# Nanobody designs against a DUF7691 family protein

The target is a DUF7691 family protein from Nocardia rhamnosiphila.

Target sequence: MSSHLDTYLLDLPKTRALVGSGDEQLLEVVHRHFGDRMAAADEQFAYLIEAGAPTAYEALRAVINGGPYGHHAFQYRLAYQRLCELTGLDLSANVFSHFRGDFLDEVDKGLASLNVTATSLFYFTLPQVPVPVEQSPEVGYGEWSTDEIAQALHQFRTSVSNGTARQGDPEVTAAVAECLSWMHIAESKPGLGIAGFFHLG

Starting nanobody, numbered sequentially along the chain: EVQLVESGGGLVQPGGSLRLSCAASGRTDSLATVGWFRQAPGQEREFVALIRPDLDRIDYSDSAKGRFTISRDNAKNTVYLQMNSLKPEDTGVYFCAARDKDQNLLKYWGQGTQVTVSS

This is the structural model for those sequences.
């Protein structure tokens, strides 16, 4: 069983504000863009829908309207991810598309060796999505705020080009570079942060 | 095979303090991360503090920085959250959670302890 991480560059408060906005035009735009994927999700999870889970469309509508929410949380979380996909820039990288075990901890150690501790990949594994529903233990969500990214880049630059070659796992080295790239991109425009979605298997 | 039990919640006035405890039992040698989360009714669950001893690392949410301190007593297999300068917005159920070092997701959860900050 392997994990993957989807990451998006976006205006975090503005995207969170879409929850409960009542924006019916947004609902139609998301449905138009992601309708085939929403239908595929309903097909894959038909057994849960028969047990009372919402369809992908019902979940998206609930998220946009601020409820009501049912007990089966997975479709609401996917709905929020569609909002991030629509409003943000997809930064997802191949190095995070298939990994196991302690990989995220090793990448966090790599960042720490560069003095970067204000951001952590572990944040993306936490059971917190900005929708007030029960979280699934198989998925995670987290954010790197604008301020955390600024602090992380300051830490990096203060390490004074100690950007010493870390002799180690090439995949970890590539992932560290990818994380720094995300933060540099976010810094290029004011008010941007990063949302990360962790999926087990 | 790991059980977590929170204690120390209660009713406190704004500006007050509480110390939460998370006692771990079972096969605790494999635990890599222990953390505190909170949730109020009708709100999302939010991260409060994490301690990752294998990485010699402690992390706080923005709302916790400067007011809350997470600490660990290895002899007692207990993690604490010292909460100072409490505000009404800190009201909620506080959960302790933990993961094994070979897993990314927080697998073990306590039942929670209620913290109410009200005058």
């Amino acid at each position: 069983m392997s994990s993957h991480l989807d990451t998006y560059l976006l205006d975090l408060p503005k995207t969170r504000a879409l929850v409960g906005s009542g924006d019916e035009q947004l609902l139609e735009v998301v449905h138009r863009h992601f309708g085939d994927r929403m239908a595929a999700a309903d097909e894959q999870f038909a057994y849960l829908i028969e047990a009372g889970a919402p369809t992908a469309y019902e979940a998206l509508r609930a998220v946009i309207n601020g409820g009501p929410y049912g007990h089966h949380a997975f479709q609401y979380r996917l709905a929020y991810q569609r909002l991030c996909e629509l409003t943000g820039l997809d930064l997802s990288a191949n190095v995070f598309s298939h990994f196991r075990g302690d990989f995220l901890d090793e990448v966090d150690k790599g960042l720490a060796s560069l003095n970067v501790t204000a951001t952590s990949l572990f944040y993306f594994t936490l059971p917190q999505v900005p929708v007030p529903v029960e979280q699934s233990p198989e998925v995670g969500y987290g954010e790197w705020s604008t301020d955390e990214i600024a602090q992380a880049l300051h830490q990096f630059r203060t390490s004074v080009s100690n950007g010493t070659a870390r002799q180690g796992d090439p995949e970890v080295t590539a992932a560290v570079a990818e994380c720094l790239s995300w933060m540099h991109i976010a810094e290029s425009k004011p008010g941007l942060g990063i949302a990360g979605f962790f999926h087990l298997g | 095979e790991v059980q977590l039990v929170e204690s120390g919640g209660g009713l406190v006035q704004p500006g007050g303090s509480l110390r939460l405890s998370c006692a771990a039992s079972g096969r605790t040698d494999s635990l890599a991360t222990v953390g505190w989360f909170r949730q109020a009714p009708g709100q999302e669950r939010e991260f409060v503090a994490l301690i990752r001893p294998d990485l010699d690392r402690i992390d706080y949410s923005d709302s916790a920085k400067g007011r809350f301190t997470i600490s660990r007593d290895n002899a007692k297999n207990t993690v604490y959250l010292q909460m100072n300068s409490l505000k009404p917005e800190d009201t909620g159920v506080y959960f302790c959670a933990a993961r094994d070092k070979d897993q990314n997701l927080l697998k073990y959860w306590g039942q929670g302890t209620q913290v109410t900050v009200s005058s």

Every structure here is modelled, and every effect on binding is predicted from those models rather than measured.

## R52F/L55H/D102W/L106I

In CDR2, R52 forms salt bridges with target D105 and D108, hydrogen-bonds to S120 and rests on F122, while L55 meets target K109. In CDR3, D102 grazes target G101 and L106 touches F122.

Predicted binding is sharply reduced, so the starting nanobody remains the incumbent. No reliable complex emerges. Phenylalanine cannot pair with the target's aspartates, a plausible cause, though any of the swaps may contribute.

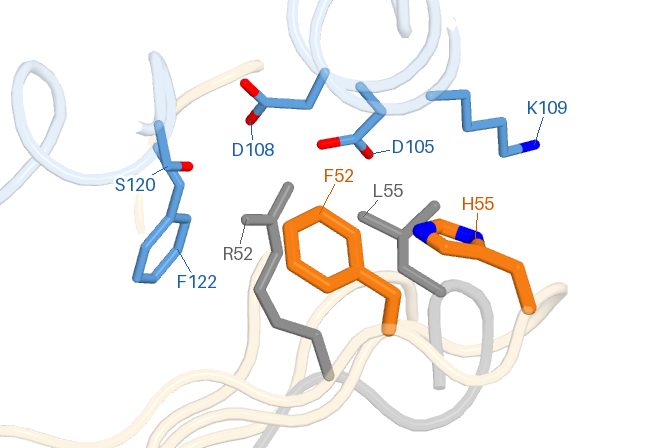
R52F and L55H near target D105, D108, K109 and F122, with old side chains gray, new ones orange and target residues blue. Dashes in these pictures mark polar contacts in a single prediction; the text follows the consensus of the predictions, so the two can differ.

## R52Q/R57N/R99N/K101R

Besides R52, this design replaces CDR2's R57, which hydrogen-bonds to the target backbone at T117 and T119, and CDR3's R99, which pairs with target D105 and touches F122. Neighboring K101 only brushes target D102 and D105.

The predicted effect is strongly negative, and the binder cannot be placed with confidence. Short, neutral amides probably lack the reach and charge that this acidic surface favors.

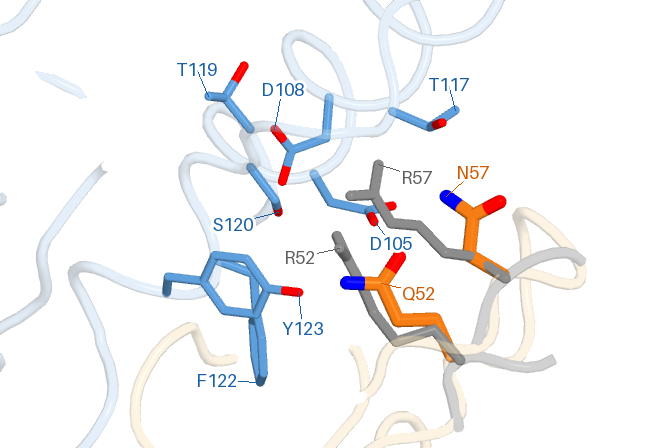
R52Q and R57N beside target D105, D108, T117, T119 and F122.

## R52L/R99K

Both arginines pair with target D105 and lie against F122, and R52 also reaches D108 and S120.

These swaps are expected to hurt badly, and the model finds no dependable pose. Lysine keeps a positive charge whereas leucine offers neither charge nor hydrogen bonds, making R52L the likelier culprit.

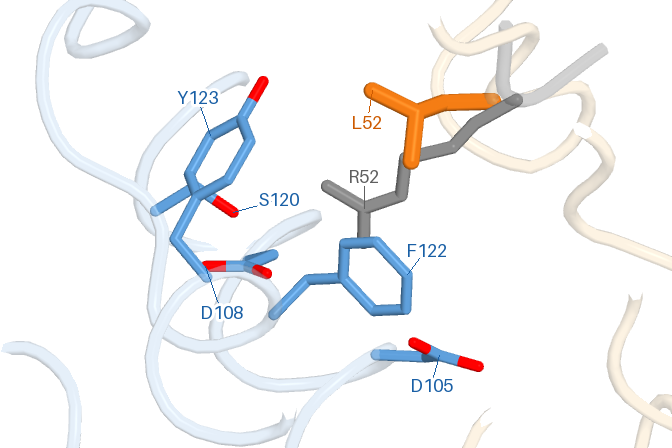
R52L with target D105, D108, S120, F122 and Y123.

## L50V/R57T/D59I/L105V

In CDR2, L50 covers target F122 and L126, R57 holds the T117 loop, and D59 hydrogen-bonds to Y123. CDR3's L105 sits among target T125, E138, F198 and L200.

Predicted affinity is far lower, with no trustworthy structure to inspect. The shorter valines may leave hydrophobic surfaces poorly covered, but the lost charges at 57 and 59 could matter as much.

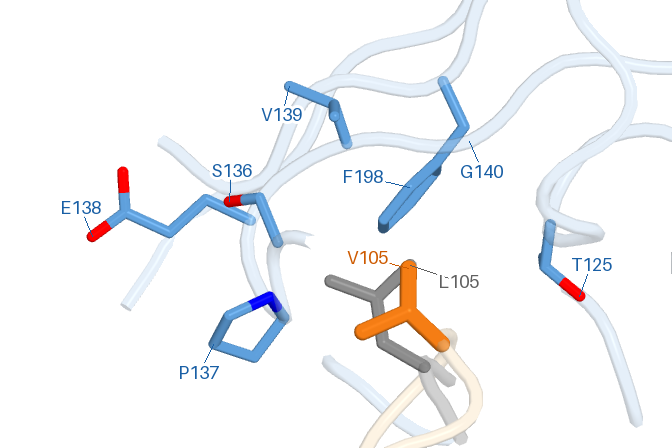
L105V near target T125, P137, E138, V139 and F198.

## D59T/N104D

D59 lies against target Y123 and hydrogen-bonds to it. CDR3's N104 touches target L104 and F198 and makes hydrogen bonds with G101 and T125.

Predicted binding drops steeply. T59 still touches Y123 but loses the hydrogen bond. The new D104 bonds to the target backbone at G101 and L104 and no longer to T125, while binder D54 comes close to the like-charged target D105. Placing a carboxylate beside hydrophobic residues on an acidic face may be costly, although neither swap is tested alone.

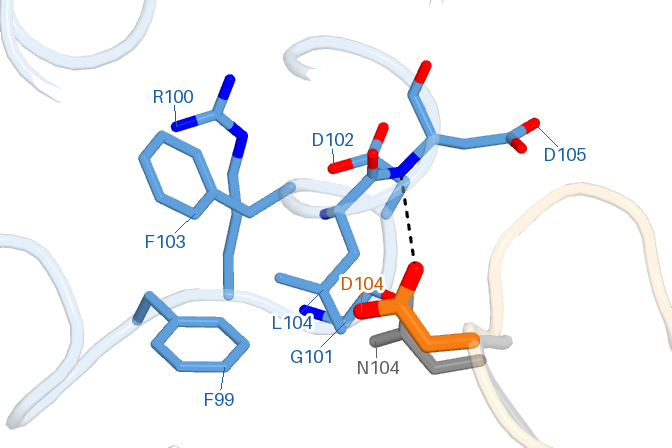
N104D beside target G101, D102, L104 and D105.

## L105W/L106Y

These CDR3 leucines touch separate patches: L105 meets target T125, E138, F198 and L200, and L106 meets F122.

The predicted effect is heavily negative. W105 trades T125 for P137, and Y106 spreads onto L126 and P127. Elsewhere, binder R57 loses part of its hold on the T117 loop, N104 loses its bond to T125, and D54 nears target D105. The bulky rings seem to win local contact by disturbing the wider fit.

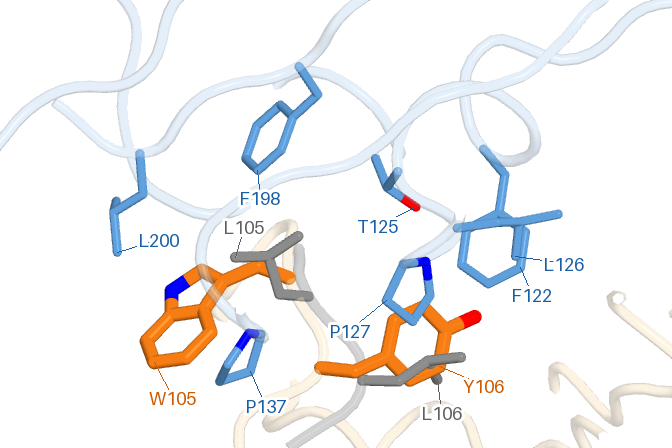
L105W and L106Y among target F122, T125, L126, P127, F198 and L200.

## L55R/D59N/D102G/L105H

Binder L55 rests on target K109, D59 bonds to Y123, D102 skims G101, and L105 covers the F198 and L200 patch.

Predicted affinity is much lower, and the binder's position is uncertain. Arginine may be repelled by K109, and polar histidine may suit the hydrophobic patch poorly.

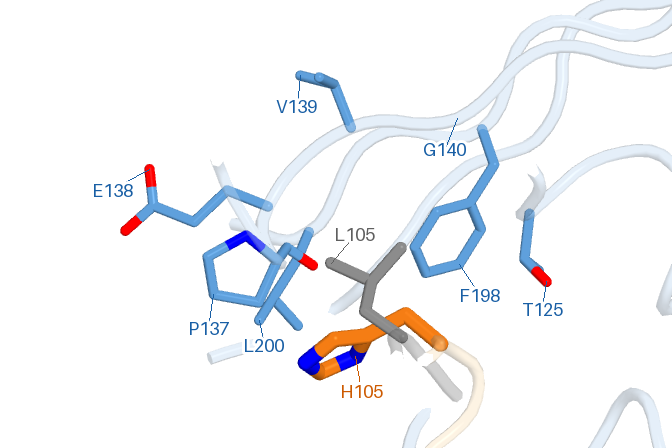
L105H with target T125, E138, V139, F198 and L200.

## N104P/L105M

N104 hydrogen-bonds to target G101 and T125 and shares F198 with its neighbor L105, which also touches T125, E138 and L200.

Predicted binding is improved, and this design becomes the incumbent. P104 gives up the hydrogen bonds and lies against F198 and L200. M105 keeps leucine's partners and adds P137 and V139. The gain comes despite framework E44 losing its salt bridge to target R16 and F47 its backbone bond to Q128. Proline may stiffen the loop while flexible methionine follows the hydrophobic surface, but the credit belongs to the pair.

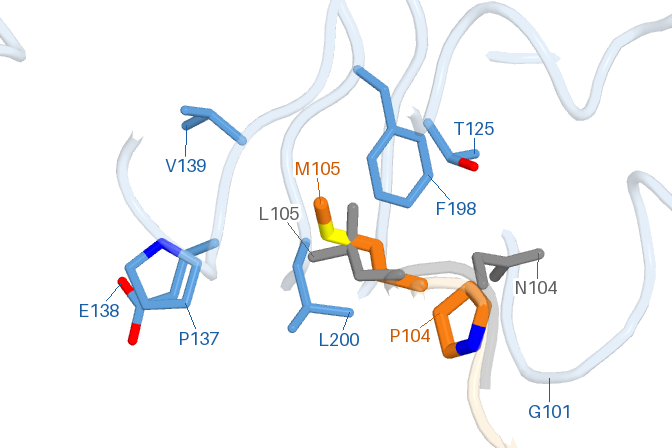
N104P and L105M against target T125, P137, V139, F198 and L200.

## R52I/R57Q/R99Y/K101F

R52 and R99 supply the salt bridges to target D105, with R52 also reaching D108. R57 holds the T117 loop, and K101 lightly touches target D102.

The set is expected to hurt severely and yields no credible pose. Every swap removes a positive charge, probably leaving the target's aspartates without partners.

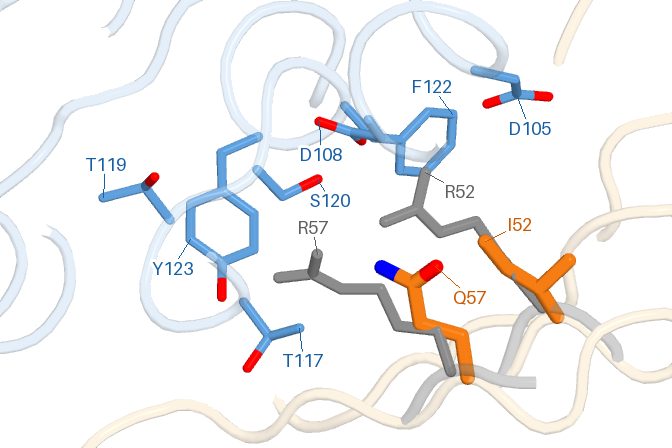
R52I and R57Q, laid onto the earlier design's pose, near target D105, D108, T117 and F122.

## T33Y/R52K/L55H/D59I

CDR1's T33 touches target F122, as does R52 alongside its salt bridges. L55 meets target K109 and D59 meets Y123.

Predicted binding is greatly reduced, again without a settled complex. Lysine keeps the charge but may not span D105, D108 and S120 as arginine's broad guanidinium group does. Tyrosine could also crowd F122, so the cause stays open.

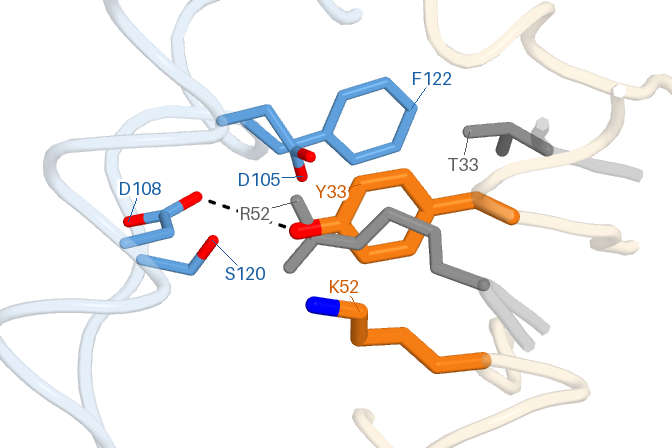
R52K and T33Y around target D105, D108, S120 and F122.

## A32I/D54N/K101R/D102G

These positions are peripheral. CDR1's A32 has no stable partner, CDR2's D54 grazes target K109, and CDR3's K101 and D102 graze target D102 and G101, respectively.

The predicted effect is positive, and all four swaps pass into the new incumbent. N54 hydrogen-bonds to target D105, and the G102 backbone bonds to target D102. I32 and R101 make only glancing contact. Framework E44 and F47 recover their bonds to target R16 and Q128, and F47 also meets Y123. Removing two negative charges near the target's aspartates is a likely reason, though no swap is isolated.

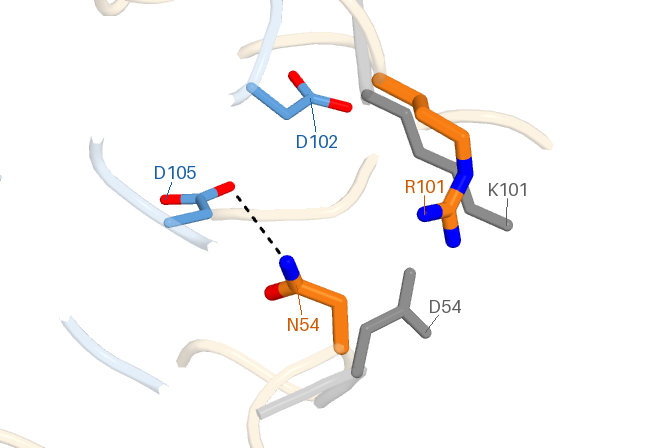
D54N and K101R beside target D102 and D105.

## R52T/P104R

R52 bridges target D105 and D108, while P104 lies on F198 and L200.

Predicted affinity falls a long way, and no convincing pose is found. Threonine is short and uncharged, so it cannot replace the bridges, and arginine brings charge to a hydrophobic patch. Either could explain the loss.

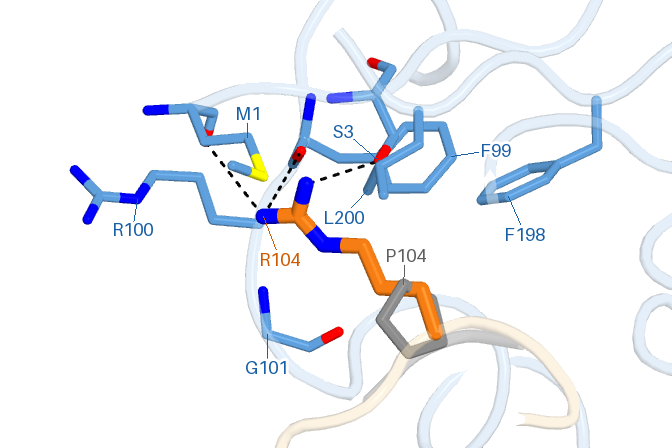
P104R near target S3, R100, G101, F198 and L200.

## D59G/R99N/P104T/M105T

In the incumbent, D59 touches target Y123, R99 pairs with target D102 and D105, and P104 and M105 cover the F198 and L200 patch.

Predicted binding is reduced. The pose shifts, leaving N99 without a steady partner and G59 only skimming F122 and L126. T104 touches F198 and bonds to the P137 backbone, while T105 retains only P137. Binder E44 leaves target R16 and approaches the like-charged E134. Lost salt bridges and thinner hydrophobic cover probably both count.

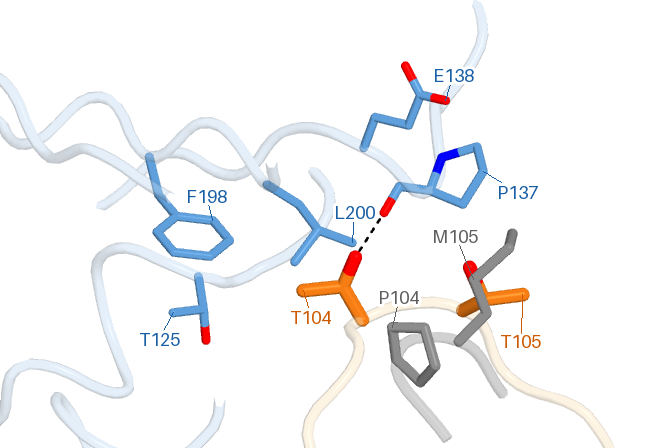
P104T and M105T with target T125, P137, F198 and L200, the old binder laid onto the new pose.

## D29S/K107F

Neither CDR1's D29 nor CDR3's K107 makes lasting contact with the target.

The swaps are expected to hurt considerably. The binder adopts a different pose, yet neither new residue finds a steady partner. The contacts do not explain this result.

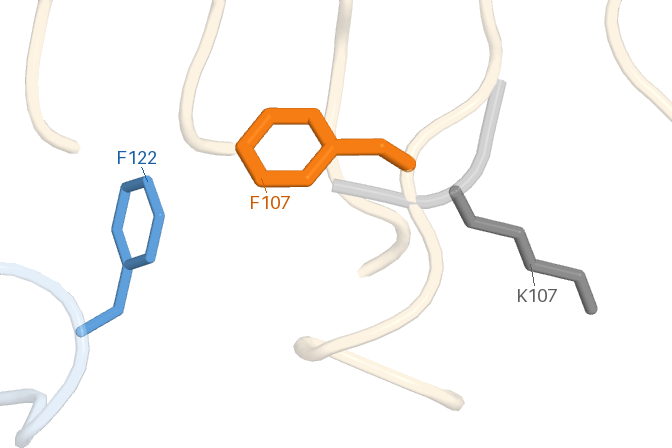
K107F and target F122, the old binder laid onto the new pose.

## I32L/R52S/R99I/L106M

I32 brushes target D105. R52 and R99 together pair with target D102, D105 and D108, and both join L106 against F122.

The predicted effect is deeply negative, with no reliable placement. Losing both salt-bridging arginines probably outweighs the conservative swaps at 32 and 106.

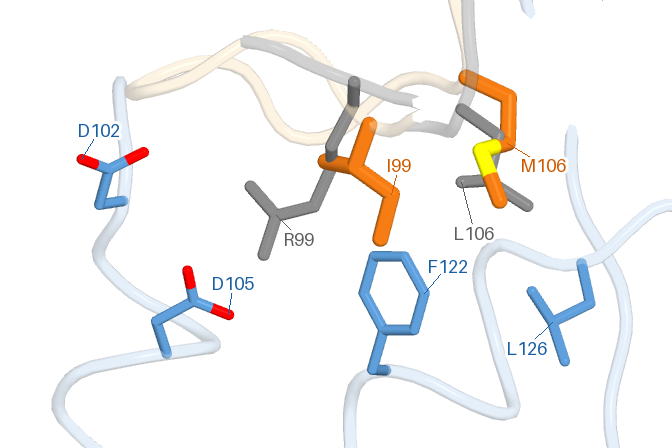
R99I and L106M, laid onto the earlier design's pose, near target D102, D105, F122 and L126.

## V34Y/P53L/R99K/D100E

CDR1's V34, CDR2's P53 and CDR3's D100 have no steady target partners. R99 pairs with target D102 and D105 and touches F122.

Predicted affinity is higher, and this design becomes the incumbent. K99 keeps arginine's contacts, E100 just reaches target D102, and Y34 and L53 stay out of the interface. The contacts give no clear reason for the gain, though altered loop shape is possible. Lysine's success here also points toward R52L as the problem in R52L/R99K, albeit in a different background.

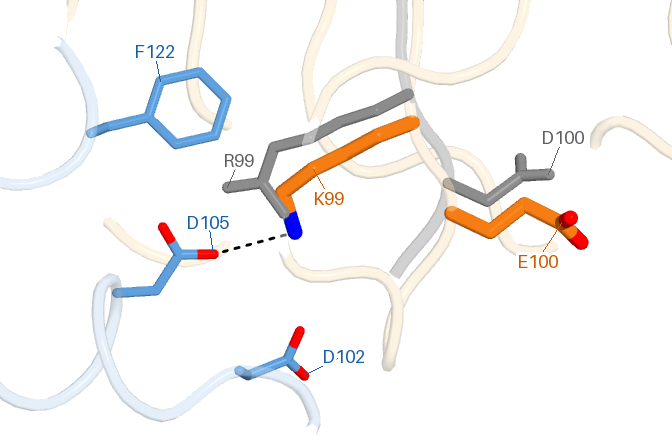
R99K and D100E beside target D102, D105 and F122.

## The best design

The last incumbent is the best overall, carrying A32I/V34Y/P53L/D54N/R99K/D100E/K101R/D102G/N104P/L105M. Its predicted binding is greatly improved over the start, and its interface is modelled with confidence.

Final sequence: EVQLVESGGGLVQPGGSLRLSCAASGRTDSLITYGWFRQAPGQEREFVALIRLNLDRIDYSDSAKGRFTISRDNAKNTVYLQMNSLKPEDTGVYFCAAKERGQPMLKYWGQGTQVTVSS

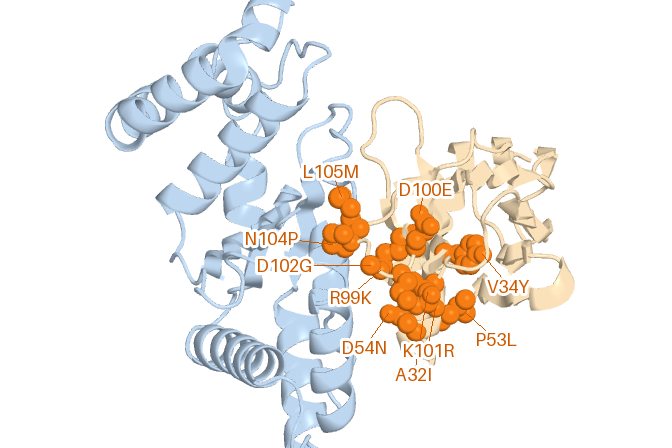
The whole final complex, with the target pale blue, the binder pale orange and the side chains that differ from the start as orange spheres.

## What this target wants

The predictions favor positive charge facing target D102, D105 and D108. Keep binder R52, since every design replacing it loses a reliable pose, although each also carries other swaps. Position 99 accepts arginine or lysine. Nearby, neutral N54 and G102 hydrogen-bond to the aspartates and appear preferable to acidic residues.

The models also favor moderately sized, nonpolar side chains on two hydrophobic patches. Binder T33, L50 and L106 surround target F122, with framework F37, F47 and W109 covering adjacent L126 and P127. Binder P104 and M105 cover target F198 and L200. At the edges, R57 holds the target's T117 loop, D59 meets Y123 and E44 pairs with R16, and all are worth retaining.

The predictions argue against charge at 104, short or polar residues at 105, and bulky aromatics at 105 and 106 together. Even swaps without direct contacts can accompany a changed pose, so check the whole interface after each design.